Designing a nanobody against an antibiotic biosynthesis monooxygenase

The surface covered by the binder was a patch of helices, adjoining loops and strands, on which charged and polar side chains lay beside hydrophobic ones. It belonged to an antibiotic biosynthesis monooxygenase from Actinomycetes, and the binder was a nanobody (VHH). All structures and outcomes described here came from computational predictions of the interface, and none was measured.

Target sequence: MYEEVTMTGDAAAPGSAHALINRLTTKPGQRGRVVEILIESGRRFDDNPACLLYLVTEAADDPDVIWVTDLWTSRQEHQTALADPALRPYIEQAMPLLVGMPEQIPVRPVGGKTPLAGM

Starting nanobody: QVQLQESGGGLVQAGGSLRLSCAASGSILSSDIMGWYRQAPGKEREFVAAISTDGSTNYADSVKGRFTISRDNAKNTVYLQMNSLKPEDTAVYYCAVLRLEEGLKPYWGQGTQVTVSS

Residues were numbered sequentially along each chain, without an antibody numbering scheme. Each candidate carried substitutions in the nanobody and was compared with the parent, the best design up to that point.

The first candidate was S31D in CDR1, where Ser31 only grazed the target's Arg88. Its affinity was estimated to be close to the parent's, and it was not kept. Aspartate also just brushed Arg88, probably too peripherally for the opposite charges to matter.

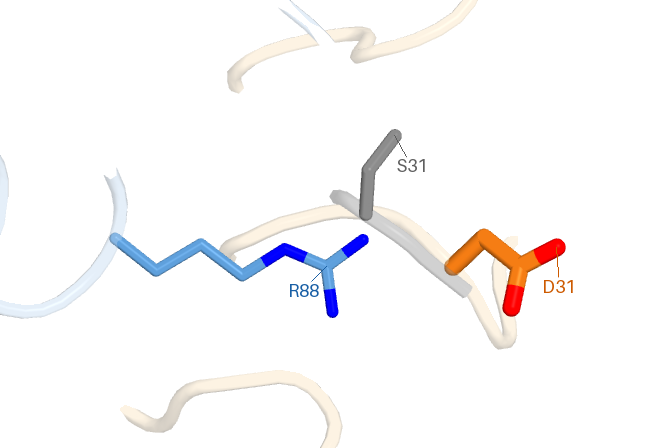
S31D beside target Arg88, with the old side chain in gray, the new one in orange and the target in blue. The close-ups each come from a single predicted structure, whose polar contacts are dashed; the description keeps to bonds found in a majority of the models.

In S52Y/G103N, Ser52 of CDR2 had hydrogen bonded to target Glu92, and Gly103 of CDR3 had used its backbone to bond to target Gln104. With both substitutions applied, predicted binding was enhanced, and this became the parent. Tyr52 packed on Glu92, while Asn103 kept the backbone bond, hydrogen bonded to target His78 and packed on Gln79. The binder's Asp54 also gained a salt bridge with Arg88, and its Leu100 met Leu82. Both larger side chains plausibly helped, but this comparison could not divide the credit.

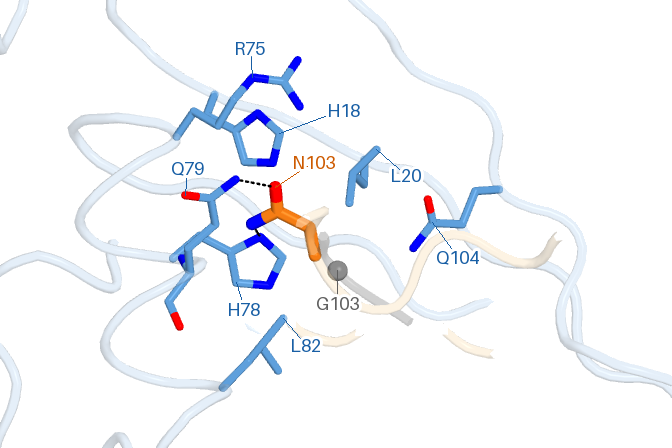
G103N with target His18, Leu20, Arg75, His78, Gln79, Leu82 and Gln104.

K105I/P106V changed the end of CDR3, where Lys105 lightly touched target Gln104 and Pro106 rested on target Met101. Built from the parent, it was predicted to be the weaker binder and was dropped. No reliable pose emerged. Losing proline's rigidity or lysine's surface charge might have unsettled the loop.

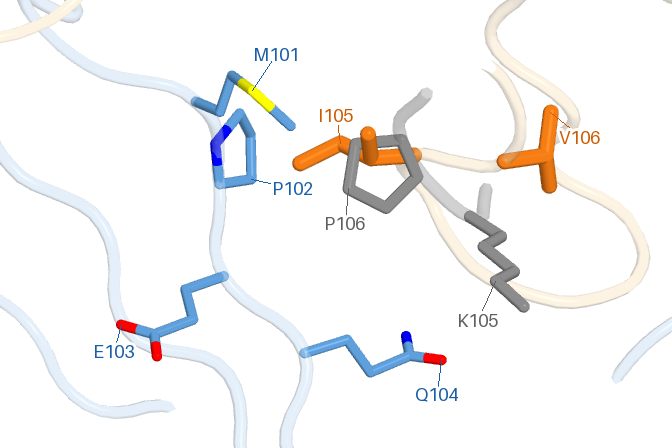
K105I/P106V near target Met101, Pro102, Glu103 and Gln104.

T53Q replaced a CDR2 threonine that hydrogen bonded to target Arg88. After this substitution the computed affinity was higher, and it was carried forward. Gln53 packed against Arg88 without the hydrogen bond, an exchange that did not readily explain the gain.

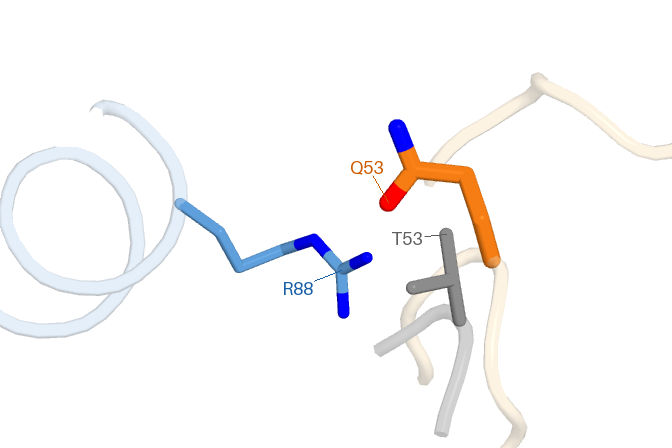
T53Q beside target Arg88.

S56R, also in CDR2, altered a serine at the very edge of contact with target Glu92. Computationally, it bound favorably compared with the parent and took its place. Arg56 packed on Glu92 and formed a salt bridge with it, so a long, positive side chain probably suited this acidic spot on the helix.

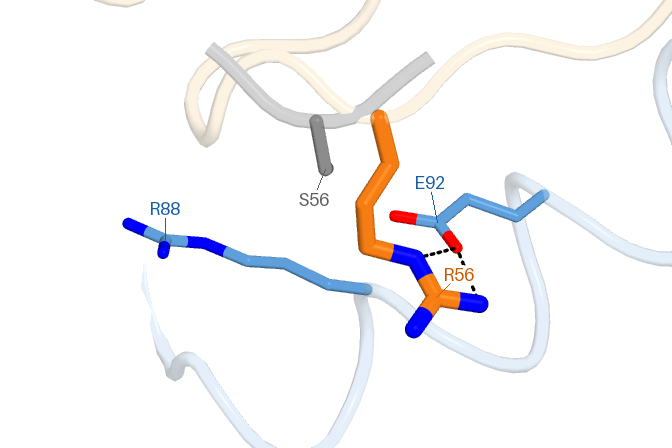
S56R with target Arg88 and Glu92.

R56S/P106G exchanged that arginine, along with the proline that lay against target Met101 and Gln104. Its modelled binding paralleled the parent's, and the parent stayed. Ser56 hydrogen bonded to target Arg88, while Gly106 barely reached Met101 and Pro102. The binder's Ile33 and Tyr37 gained contacts with target Met95, and its Asp54 no longer sat near the like charge of Glu92. These adjustments may have offset the lost salt bridge and packing.

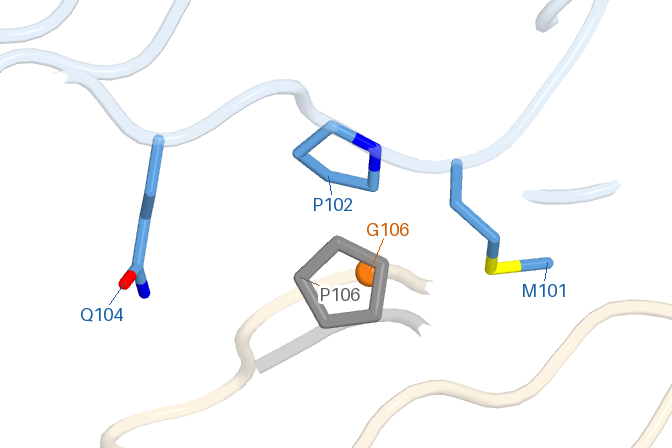
P106G with target Met101, Pro102 and Gln104.

L29S/Q53S involved a CDR1 leucine with no steady target contact and a glutamine that by now only skimmed target Arg88. The estimated affinity was about level with the parent's, so neither substitution was retained. Ser29 stayed clear of the target and Ser53 skimmed Arg88 in turn, suggesting that neither position bore much of the interface.

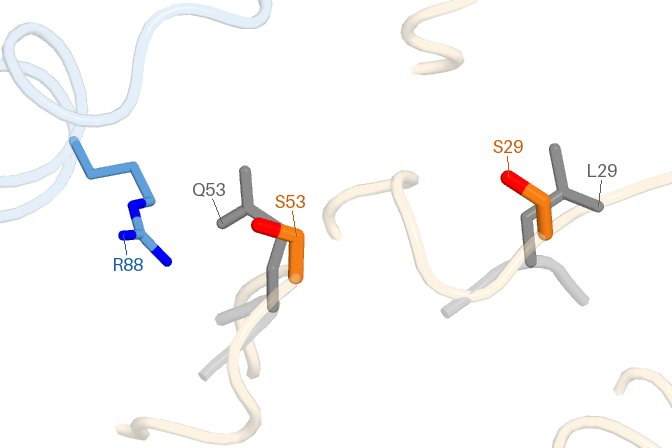
L29S/Q53S with target Arg88.

I33F changed a CDR1 isoleucine in light contact with target Ile91 and Met95. With it applied, predicted binding was sharply reduced, and it was discarded. The complex could not be modelled with confidence. A rigid aromatic ring was perhaps too large for the space against the helix: a light contact need not mean spare room.

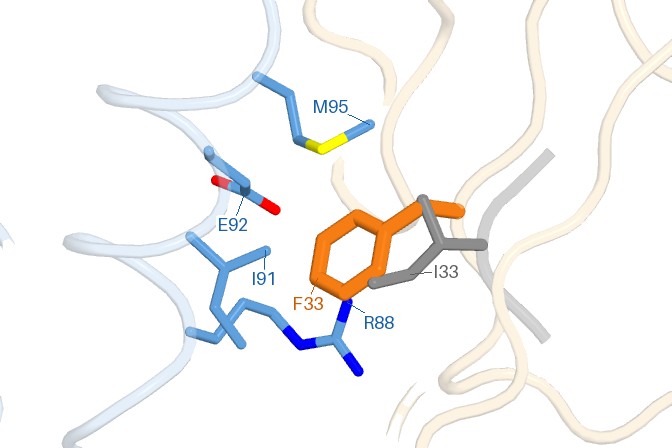
I33F with target Arg88, Ile91, Glu92 and Met95.

N103G was tried alone. In the parent, Asn103 hydrogen bonded to target Arg75 and His78, packed on Gln79 and made a backbone bond to Gln104. The candidate was predicted to be much the weaker binder and was set aside. Of those contacts, glycine kept only the backbone bond, and new packing elsewhere on target Met95 and Val99 did not compensate. This isolated the value of the asparagine, whose amide can both donate and accept hydrogen bonds and so probably matched this polar site.

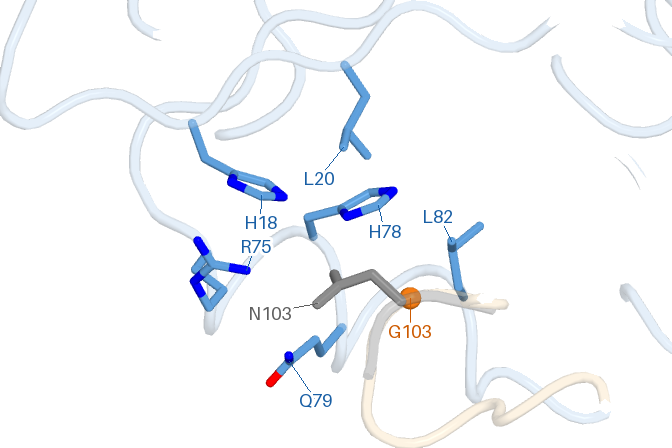
N103G with target His18, Leu20, Arg75, His78, Gln79 and Leu82.

Y52S/N103S put serine in place of that same asparagine and of Tyr52, which packed on target Glu92 and Met95. Afterward the computed affinity was far lower, and the parent remained. Ser52 hardly touched Glu92, and Ser103 made only glancing contacts with target Leu20, His78, Leu82 and Gln104. The pose shifted, taking the binder's Tyr37 off target Val99 and Gly100. Serine was probably too short to reproduce the asparagine's bonds, although the cost of losing tyrosine could not be separated out.

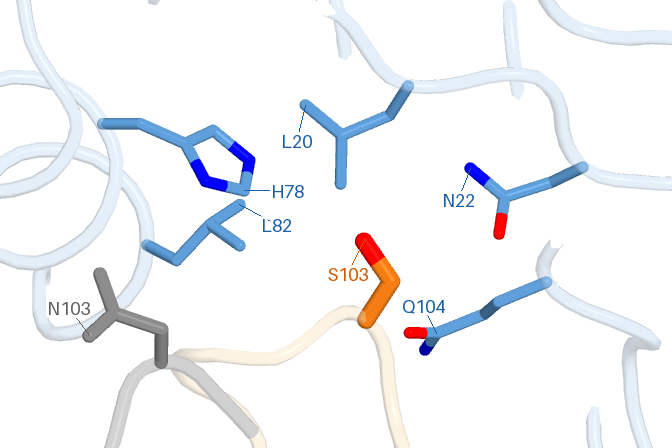
N103S with target Leu20, Asn22, His78, Leu82 and Gln104.

L98F replaced a CDR3 leucine that packed on target Met101. In the model it bound very unfavorably compared with the parent, and it was rejected. Phe98 still packed on Met101, but the nanobody moved. Its Tyr37 left target Val99 and Gly100, and its Phe47 left Met95. Although other contacts formed, the ring seemed to be accommodated only by disturbing the neighboring framework packing.

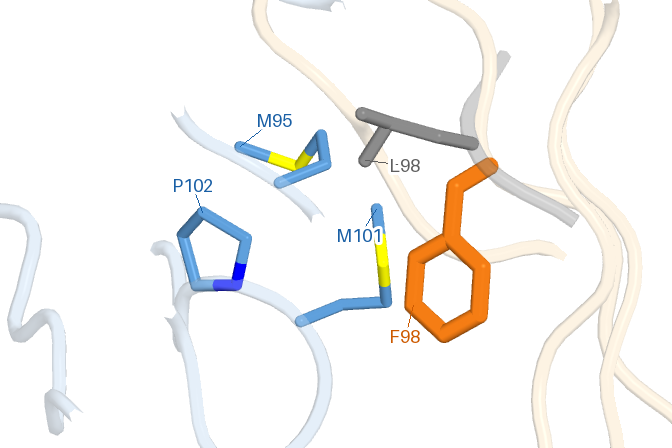
L98F with target Met95, Met101 and Pro102.

E101Q/E102H changed adjacent CDR3 glutamates. Both lay at the fringe of target Arg75, with Glu101 also brushing Gln79 and Glu102 brushing Gln104. Predicted binding fell far short of the parent's, and the pair was dropped. There was no dependable pose, and the slight original contacts did not explain so large a loss. Negative charge near Arg75 may have mattered, or the loop may have changed shape.

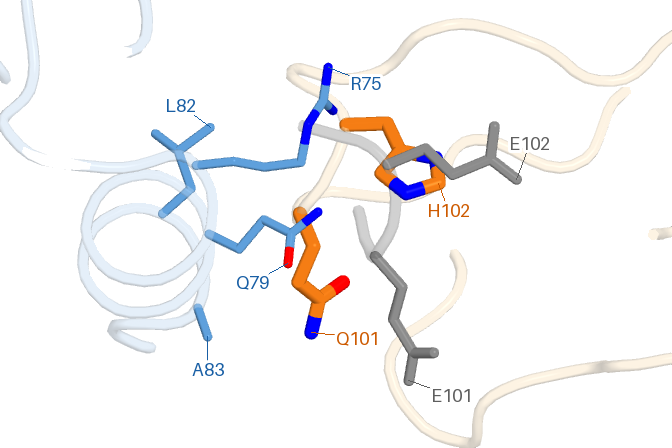
E101Q/E102H with target Arg75, Gln79, Leu82 and Ala83.

N103I/L104N altered the asparagine bonded to target Arg75 and His78, together with Leu104, which packed on target Leu82 and made a backbone bond to Gln104. Its affinity was estimated to be far below the parent's, and it went no further. No trustworthy pose was found. The pair put a nonpolar side chain among hydrogen bonding partners and a polar one against leucine, and either mismatch could have been responsible.

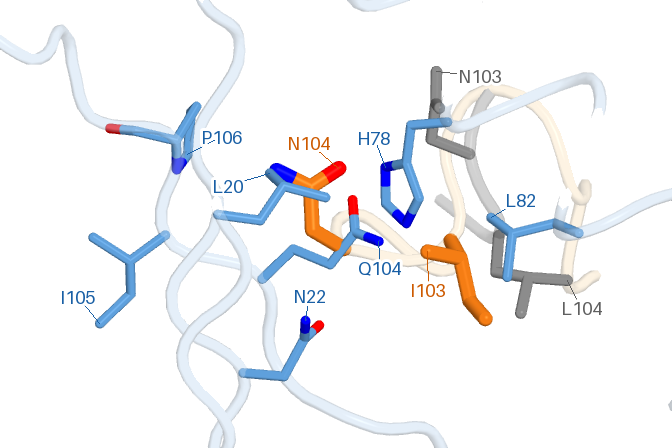
N103I/L104N with target Leu20, Asn22, His78, Leu82, Gln104, Ile105 and Pro106.

Y52S/L104P changed the tyrosine lying on target Glu92 and Met95, and again the leucine that met target Leu82 and Gln104. With these applied, expected binding was greatly reduced, so the parent was kept. The binder's placement was again uncertain. Serine offers little packing surface, and proline restricts the backbone and lacks an amide hydrogen, so both halves of the interface may have suffered.

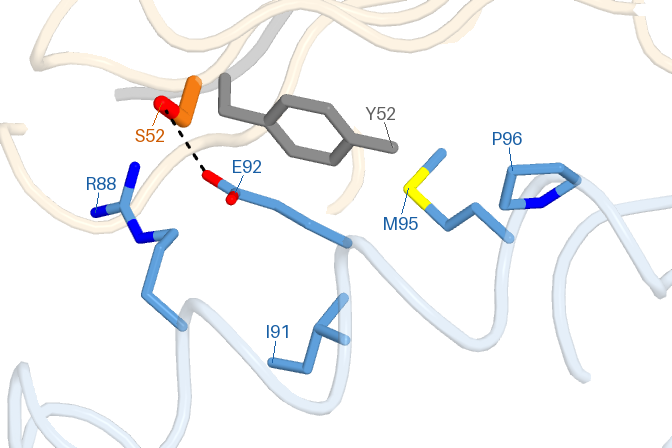
Y52S with target Arg88, Ile91, Glu92, Met95 and Pro96.

N58L replaced a CDR2 asparagine in slight contact with target Glu92 and Pro96. It was modelled as a far weaker binder than the parent and was not adopted. Leu58 packed on target Glu92 and Met95, but the pose shifted, and the binder's Tyr52 lost Met95 while its Tyr37 lost Val99 and Gly100. Leucine may have competed with Tyr52 for the methionine. It also could not make the bond to the Glu92 backbone that asparagine had made in the starting design.

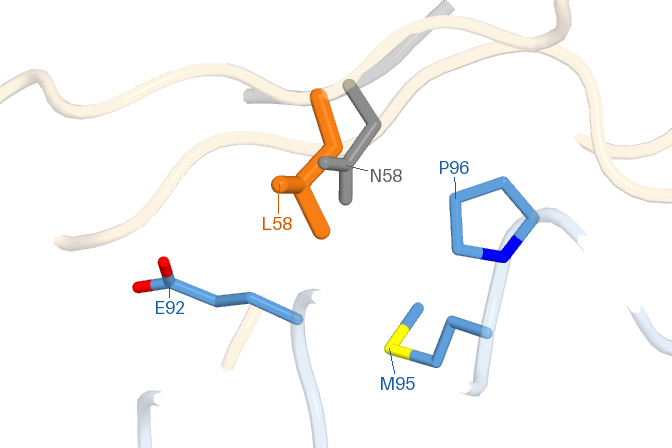
N58L with target Glu92, Met95 and Pro96.

R56S/A96I replaced the arginine paired with target Glu92 and an alanine at the base of CDR3 that packed on target Met101. After these substitutions the predicted affinity was higher, and the candidate became the parent. Ser56 hydrogen bonded to Glu92, while Ile96 only just touched target Met95. The binder's Tyr37 gained a bond to the Met95 backbone, and its Tyr52 and Asp54 packed on Arg88. The benefit may have come from a subtle reseating of the nanobody. Neither substitution was tested alone on this parent, but the salt bridge at position 56 was evidently dispensable.

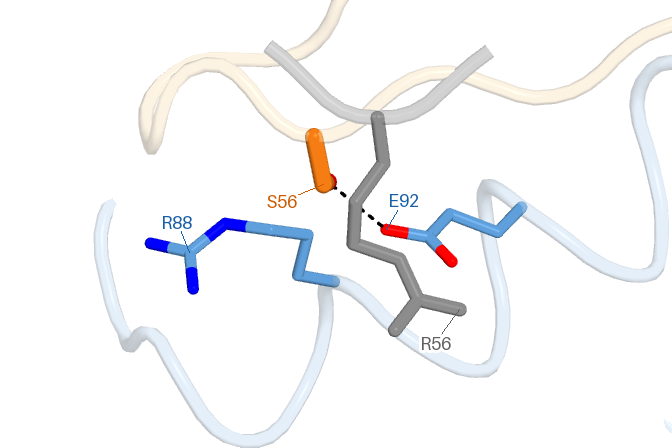
R56S with target Arg88 and Glu92.

S56D/L100F changed the serine bonded to target Glu92 and a CDR3 leucine packed on target Leu82 and Ala83. Computationally, it bound unfavorably compared with the parent and was not kept. Phe100 retained that packing and added contacts with target Gln79, including a backbone hydrogen bond, while Asp56 brought a negative charge close to Glu92. Repulsion was a plausible cause, though a cost from the larger ring could not be excluded.

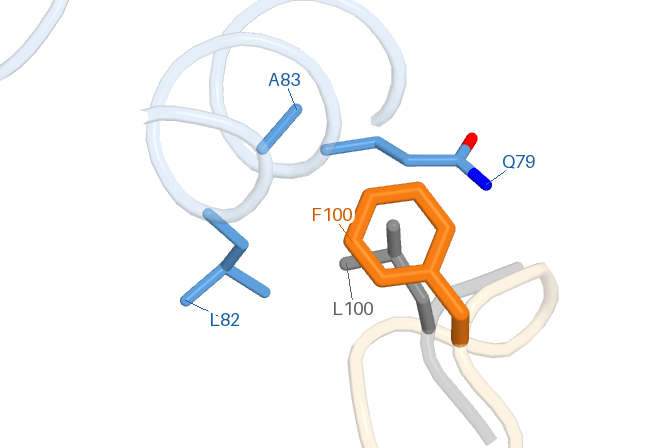
L100F with target Gln79, Leu82 and Ala83.

The best design overall was therefore the one produced by R56S/A96I. With position 56 back at serine, it differed from the start by S52Y/T53Q/A96I/G103N. It had a confidently modelled interface and was predicted to bind far better than the starting nanobody.

Final nanobody: QVQLQESGGGLVQAGGSLRLSCAASGSILSSDIMGWYRQAPGKEREFVAAIYQDGSTNYADSVKGRFTISRDNAKNTVYLQMNSLKPEDTAVYYCIVLRLEENLKPYWGQGTQVTVSS

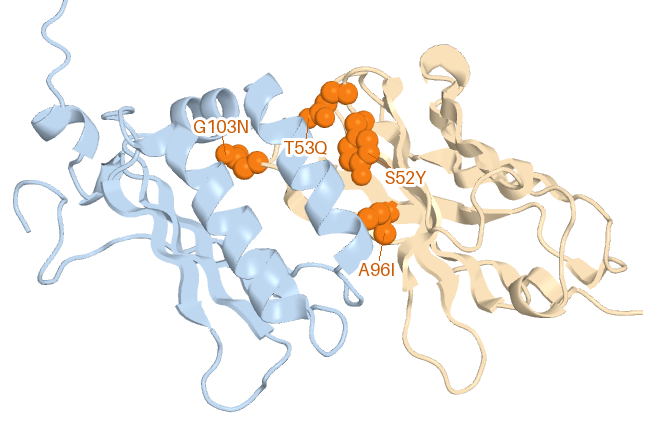
The whole final complex, with the target in pale blue, the binder in pale orange and the side chains that differ from the start as orange spheres.

Taken together, the predictions favored a binder that supplied polar partners on both sides of a closely fitted hydrophobic patch. The clearest preference was for asparagine at binder position 103, bonding to target Arg75 and His78, with the binder's Leu100 and Leu104 covering Leu82. Across the interface, the favored design laid Tyr52 over target Arg88, Glu92 and Met95, paired Asp54 with Arg88, and offered Glu92 hydrogen bonds from Ser56 and Asn58. Arginine also served at position 56. Between these regions, target Ile91, Met95 and Met101 were covered by the binder's Ile33, Leu98 and Pro106, along with framework Tyr37, Phe47 and Trp108. Binder positions 29, 31 and 53 appeared more tolerant.

The predictions argued against phenylalanine at binder positions 33 and 98, leucine at 58, and giving up Asn103. Less certainly, because the evidence came from paired substitutions, they discouraged an acid at 56, a polar residue or proline at 104, and replacing both CDR3 glutamates. Added bulk appeared to be welcome only where it left the surrounding packing intact.